# Varying a nanobody against a dodecin domain-containing protein

The starting design is a nanobody that sits against a dodecin domain-containing protein from Actinomycetes, mainly through its CDR3 loop.

Target sequence: MSVQKAIDLSGSGETIQDAVSEALDRARETLEGITRFEVKDITGIVDGPHTAYQVEIRVWFTVLERMHG

Starting design: EVQLVESGGGLVQAGGSLRLFCAASGFTLSSKSVAWLRQAPGKRREWVAYIDYDGSTNYADSVRDRFTISRDNAKNTVSLQMNSLKPEDTAIYFCAAVPFKLIGGLDYEEIYDHWGQGTQVTVSS

Predicted starting complex, target first:
Amino acid sequence: MSVQKAIDLSGSGETIQDAVSEALDRARETLEGITRFEVKDITGIVDGPHTAYQVEIRVWFTVLERMHG
Amino acid sequence: EVQLVESGGGLVQAGGSLRLFCAASGFTLSSKSVAWLRQAPGKRREWVAYIDYDGSTNYADSVRDRFTISRDNAKNTVSLQMNSLKPEDTAIYFCAAVPFKLIGGLDYEEIYDHWGQGTQVTVSS
Repeated sequence: MSVQKAIDLSGSGETIQDAVSEALDRARETLEGITRFEVKDITGIVDGPHTAYQVEIRVWFTVLERMHG
Repeated sequence: EVQLVESGGGLVQAGGSLRLFCAASGFTLSSKSVAWLRQAPGKRREWVAYIDYDGSTNYADSVRDRFTISRDNAKNTVSLQMNSLKPEDTAIYFCAAVPFKLIGGLDYEEIYDHWGQGTQVTVSS
């Protein structure tokens, strides 16, 4: 039997896509069963001519759980 | 060999202080976020303090303003300064690592890729 769980992560990058990919790529290093994510918040930081992005994403992953015996 | 090792636990009177250390061997903590979790007798393990690889910190409400987490990348360690200790802080304290920045879900044990063996902290009244 498997169970869905969710965690909230942050990521950053030079584009919104880069920020999301950074968070997901790091999560994939340890979580095996990632099935979907939701972008919860996007914040842009303006520093002169540069914009940096930070995202908060919720990532769902599957955990095998033993249902009673 | 990849491992985390906690140290610094012991017996202390209420109101006292302890400093716990988490040392990594076989890998570099500088690219990891680290949490301290604790498990009191008969209770589920709960996170108490967290520091990401950029140095940003977060604390459970029960320990906020009493505990301070810090990292020393040169020594490949993370430490937890625990002040104003209460009997309710009695627990086995574990350090654990992840490669990402957590905002929520810090109690989910499945997310951590490295764990220490735990160190006992006992606070007597």

Every structure here is modeled, and every verdict on binding is a prediction drawn from that model, not a measurement. Numbering runs sequentially along each chain, without an antibody scheme.

Binder residues Lys101, Ile103 and Gly104 pair backbone to backbone with a target strand at Asp8 and Ser10. The binder's Phe100 lies between that strand and a helix, Ile111 rests on a hydrophobic patch, and Glu110 forms a salt bridge with target Lys5. From CDR2, Tyr53 reaches target Glu22 and Arg26. Each trial changes the best binder so far, called the parent.

## Trial 1: L102I and D113Q

Together, L102I and D113Q come out ahead of the start in the prediction, giving a new parent. Leu102 rests against target Ile7, whereas Ile102 only grazes Asp8 and Leu9. Gln113 trades aspartate's packing against target Thr30 for light contact with Glu29 and Thr30. Removing a negative charge near Glu29 may help, but neither change is tested alone.

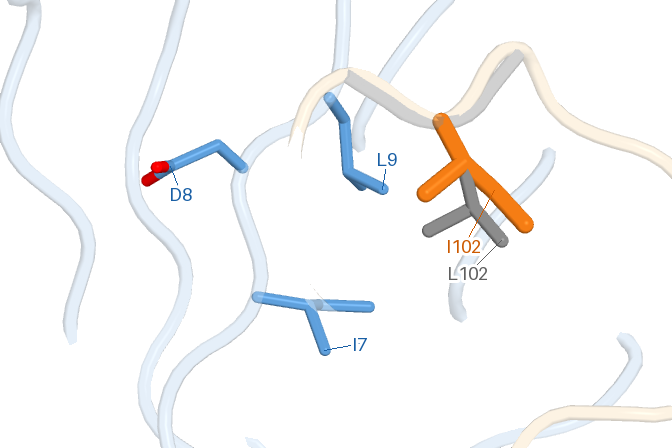
L102I near target Ile7, Asp8 and Leu9, with the old side chain gray, the new one orange and target residues blue. Only one of the repeated predictions is pictured each time, with dashes for its possible hydrogen bonds; the text follows the consensus of the predictions, so the two can differ.

## Trial 2: I103K

I103K comes out level in the prediction, so the parent stays. Like isoleucine, lysine bonds to the backbone of target Asp8 and lies across Asp8, Leu9, Ser10 and Glu56. Its positive charge brings no evident gain, despite the acidic neighbors.

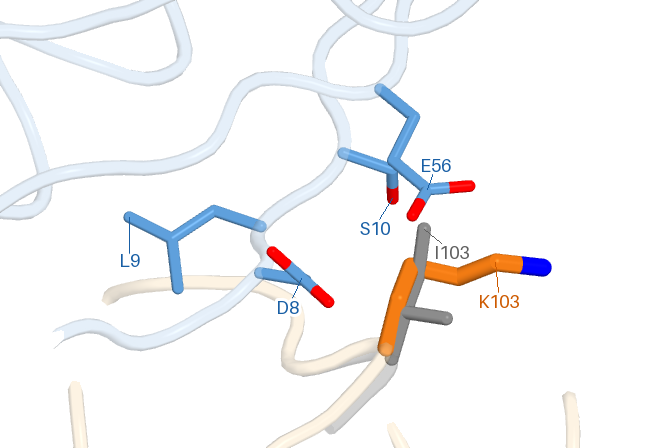
I103K beside target Asp8, Leu9, Ser10 and Glu56.

## Trial 3: Y53F and F100D

The prediction puts Y53F with F100D far behind the parent, with no reliable placement on the target. Phe53 lacks the hydroxyl available for hydrogen bonding to target Glu22 and Arg26. Asp100 puts a charge where a ring lay against target Ile7, Leu9, Arg26 and Ala27. Burying that charge is probably costly, though either change could contribute.

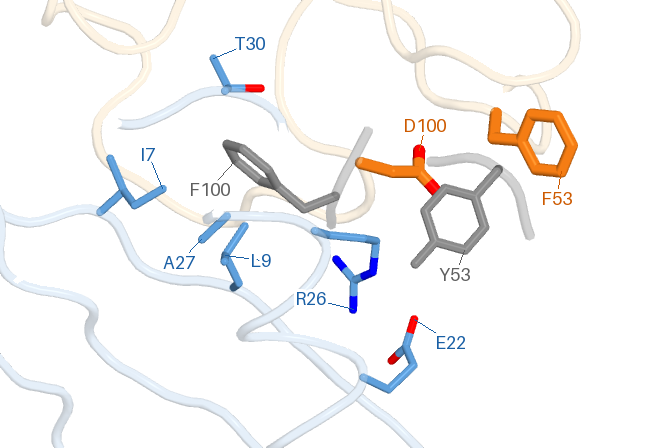
F100D and Y53F with target Ile7, Leu9, Glu22, Arg26, Ala27 and Thr30.

## Trial 4: I103K and I111Y

Combining I103K with I111Y leaves the design far behind in the prediction, and its pose is uncertain. Since Lys103 alone is tolerated, suspicion falls on Tyr111. The parent's isoleucine nestles against target Ile7 and Leu31, where a larger ring with a polar tip may not fit.

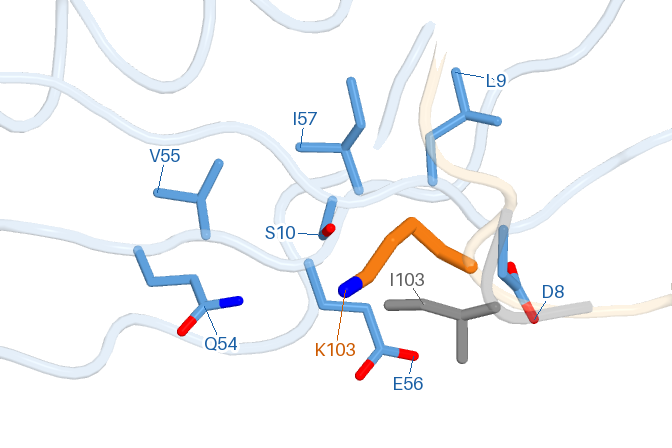
I103K laid onto the parent's pose, near target Asp8 to Ser10 and Gln54 to Ile57.

## Trial 5: I111H

On its own, I111H falls far behind in the prediction. No dependable pose shows what replaces isoleucine's contacts with target Ile7 and Leu31. Histidine and tyrosine both bring polar rings, suggesting that this patch prefers an aliphatic side chain.

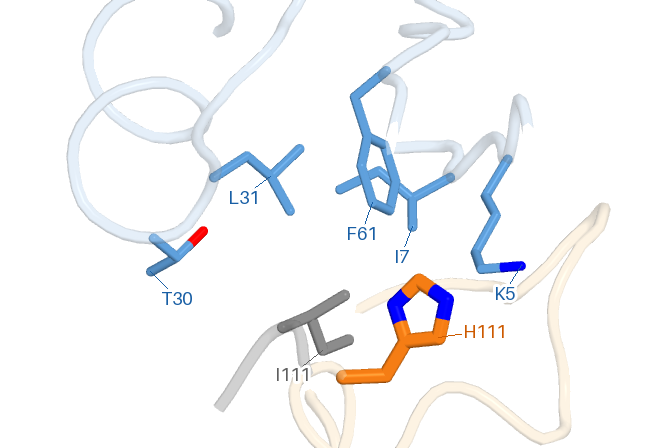
I111H among target Lys5, Ile7, Thr30, Leu31 and Phe61.

## Trial 6: F100I and K101L

With F100I and K101L, the binder comes out far behind in the prediction and cannot be placed with confidence. Isoleucine is hydrophobic but may not span the target's strand and helix as Phe100 does. Lys101 bonds to target Ser10 through its backbone, which leucine could also do in principle. Losing the ring is therefore a plausible cause, though the changes are not separated.

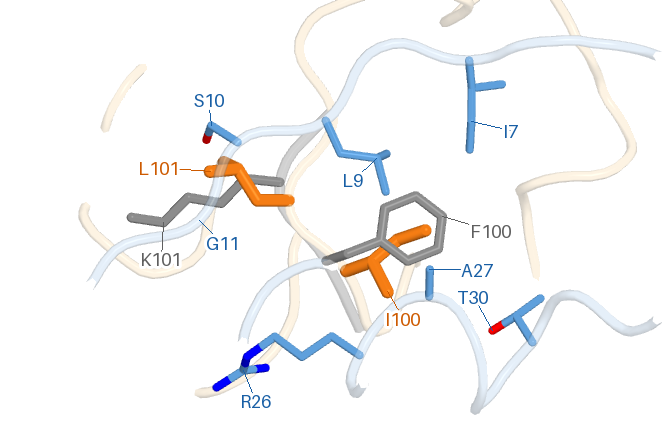
F100I and K101L overlaid on the parent's pose, near target Ile7, Leu9, Ser10, Arg26 and Ala27.

## Trial 7: I103P

I103P lands far behind the parent in the prediction, without a trustworthy pose. Ile103 pairs with the backbone of target Asp8. Proline has no amide hydrogen and restricts backbone shape, so it probably disrupts this pairing.

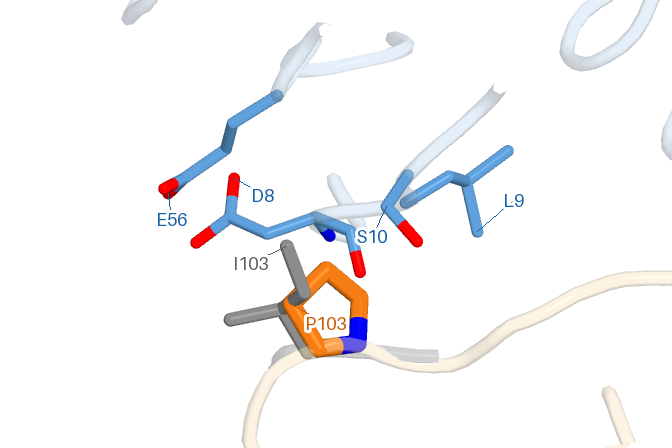
I103P on the parent's pose, beside target Asp8, Leu9, Ser10 and Glu56.

## Trial 8: S31N and Y112N

The pair S31N and Y112N comes out far behind in the prediction, with its placement unresolved. In the parent, CDR1's Ser31 just brushes target Arg26, and CDR3's Tyr112 brushes target Thr30. These slight contacts do not explain the loss.

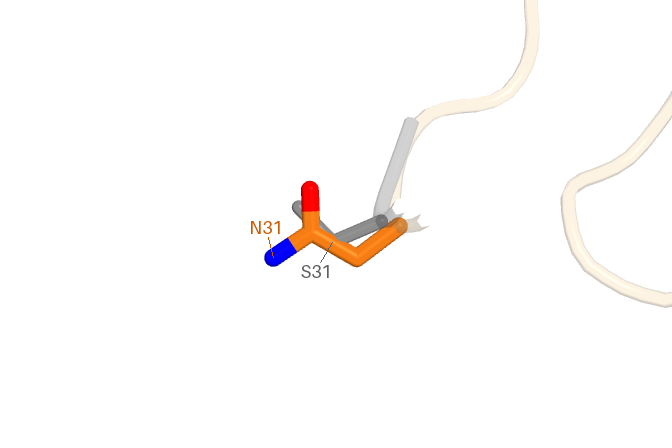
S31N on the parent's pose, with no target residue close enough to draw.

## Trial 9: S31G and Q113D

S31G with Q113D comes out behind in the prediction, so neither is kept. Gly31 gains a backbone hydrogen bond to target Arg26, which serine only grazed. Asp113 packs against target Thr30 again but brings a negative charge close to Glu29. That repulsion may outweigh the added contacts.

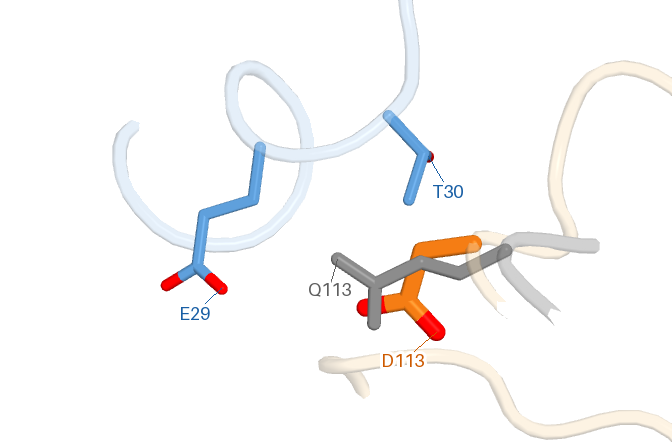
Q113D next to target Glu29 and Thr30.

## Trial 10: G104P and Y112I

In the prediction, G104P with Y112I trails far behind, and no convincing pose emerges. Proline could break the backbone bond between Gly104 and target Asp8. However, both variants that replace Tyr112 fare poorly, so this ring may support the binder's loop despite hardly touching target Thr30.

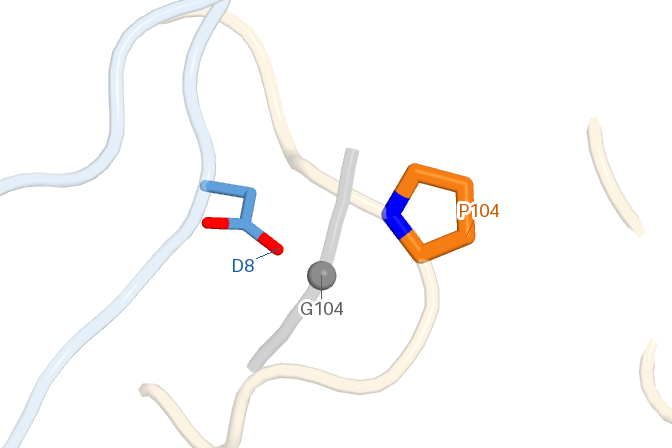
G104P laid onto the parent's pose beside target Asp8.

## Trial 11: I103S

I103S comes out ahead in the prediction and is carried forward. Serine gives up isoleucine's broad packing, keeps the backbone bond to target Asp8 and adds a hydrogen bond to Glu56. Next door, binder Ile102 settles against target Ile7 and Leu9. A small polar side chain appears to suit this acidic surface.

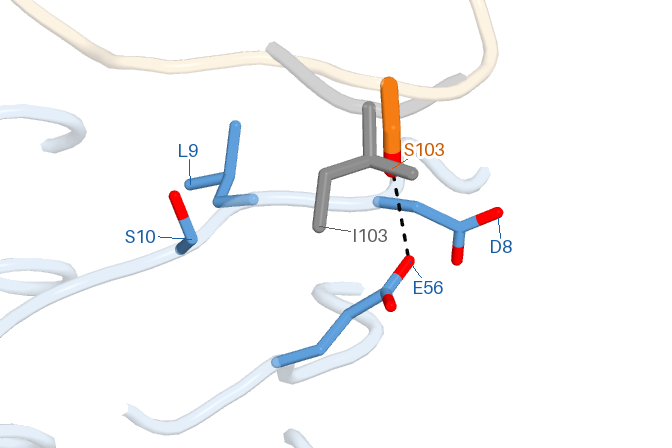
I103S with target Asp8, Leu9, Ser10 and Glu56.

## Trial 12: Y53W

Y53W moves the design ahead in the prediction, making it the parent. Tryptophan loses tyrosine's hydrogen bond to target Arg26 but still lies against it, and a broader ring may suit arginine's flat, charged end. Elsewhere, binder Gln113 gains a hydrogen bond to target Glu29, while binder Phe100, Ile102 and Ile111 lose some packing, so the cause may not be purely local.

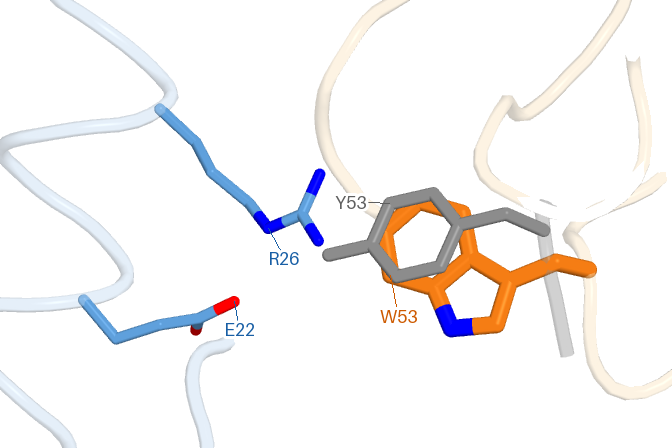
Y53W beside target Glu22 and Arg26.

## Trial 13: E110T

The prediction places E110T far behind. Glu110 forms a salt bridge with target Lys5 and packs against Lys5, Phe61 and Val63, while the shorter, neutral threonine keeps only Val63. The binder also loses hydrogen bonds to target Glu29 and Thr30. Relief from the nearby like charge of target Glu65 apparently cannot compensate.

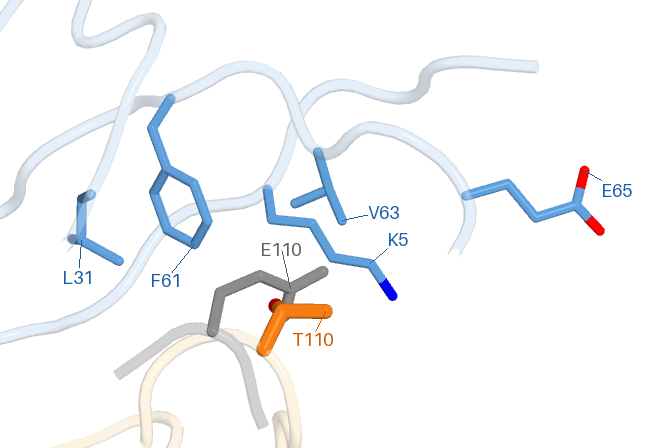
E110T among target Lys5, Leu31, Phe61, Val63 and Glu65.

## Trial 14: S103Y

S103Y drops far behind in the prediction. Yet tyrosine retains serine's bonds to target Asp8 and Glu56 and adds packing against Asp8, Leu9 and Glu56. Binder Glu110 loses contact with target Phe61, hinting that the bulky ring shifts the loop, but the contacts do not account for so large a loss.

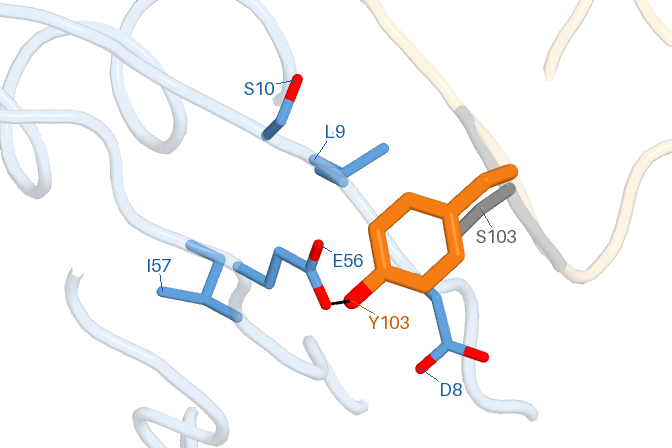
S103Y against target Asp8, Leu9, Ser10, Glu56 and Ile57.

## Trial 15: G105Y

With G105Y, the design comes out far behind in the prediction. Glycine skims target Ala6 and Ile7, and tyrosine merely skims Ile7. Meanwhile, binder Gly104 and Ile111 lose their backbone bonds to target Asp8 and Thr30, respectively. The loop may need glycine's small size or flexibility here.

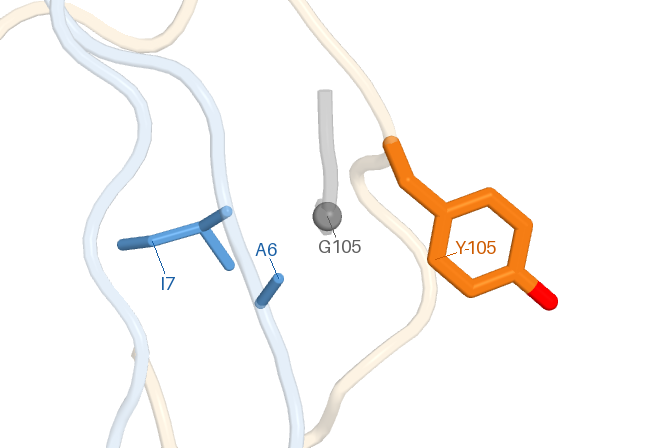
G105Y near target Ala6 and Ile7.

## Trial 16: S103I

S103I finishes about even with the parent in the prediction, so serine stays. Isoleucine keeps the backbone pairing and exchanges the hydrogen bond to target Glu56 for packing against Asp8, Leu9 and Glu56. Binder Tyr108 also gains contact with target Ile7. Serine's earlier advantage seems to depend on context, since it is not evident with Trp53 present.

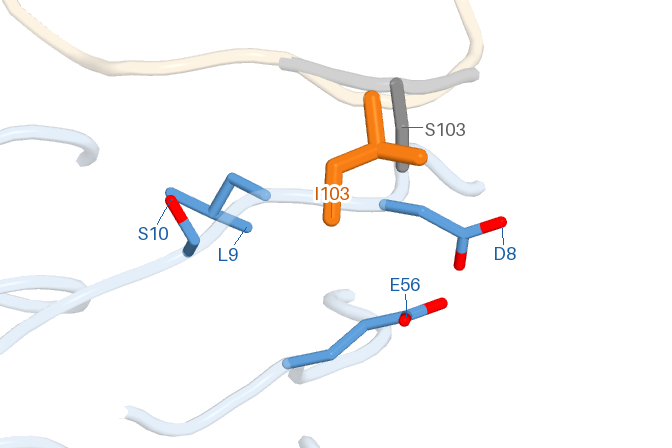
S103I alongside target Asp8, Leu9, Ser10 and Glu56.

## Trial 17: G104S

G104S comes out ahead in the prediction and is kept. Serine preserves glycine's backbone bond to target Asp8 and adds packing against the same residue. A small side chain seems to extend the contact without disturbing the strand pairing.

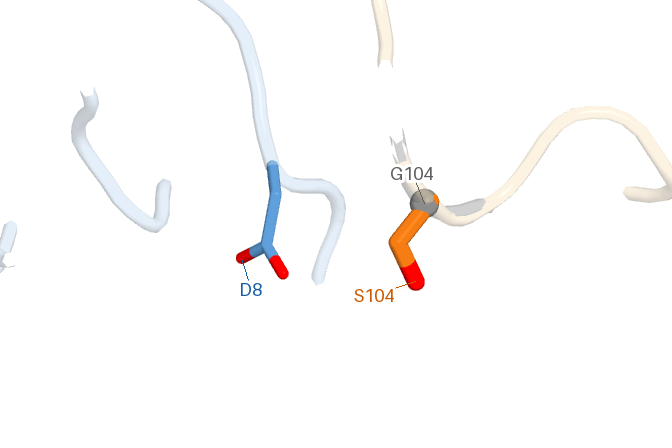
G104S beside target Asp8.

## The final design: Y53W, L102I, I103S, G104S and D113Q

The variant from trial 17 is the best of the series. It comes out far ahead of the start in the prediction, with a confidently modeled interface.

Final sequence: EVQLVESGGGLVQAGGSLRLFCAASGFTLSSKSVAWLRQAPGKRREWVAYIDWDGSTNYADSVRDRFTISRDNAKNTVSLQMNSLKPEDTAIYFCAAVPFKISSGLDYEEIYQHWGQGTQVTVSS

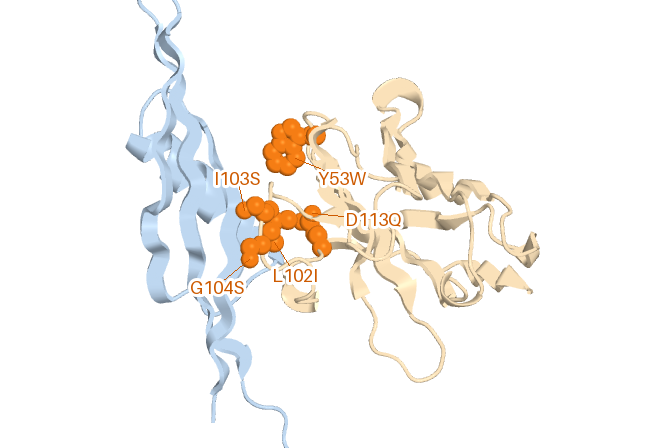
The final complex, with the target pale blue, the binder pale orange and side chains that differ from the start as orange spheres.

## What this target wants from a binder

The predictions favor a CDR3 whose backbone, at positions 101, 103 and 104, pairs with target Ser10 and Asp8. Serine suits binder position 104, and glycine suits 105. Position 103 accepts serine, isoleucine or lysine, but proline there, or tyrosine at 103 or 105, is strongly disfavored.

Around this pairing, the favored binder has an aromatic Phe100 between the target's strand and helix, aliphatic Ile102 and Ile111 against target Ile7, and an acidic Glu110 reaching target Lys5. Along the helix, it offers the broad ring of Trp53 to target Arg26 and a neutral Gln113 to target Glu29.

The predictions argue against polar rings at binder position 111 and against losing the glutamate at 110. They also discourage replacing Phe100 or Tyr112, or placing an acid at 113, although the evidence at these positions, as at 102, comes only from paired changes.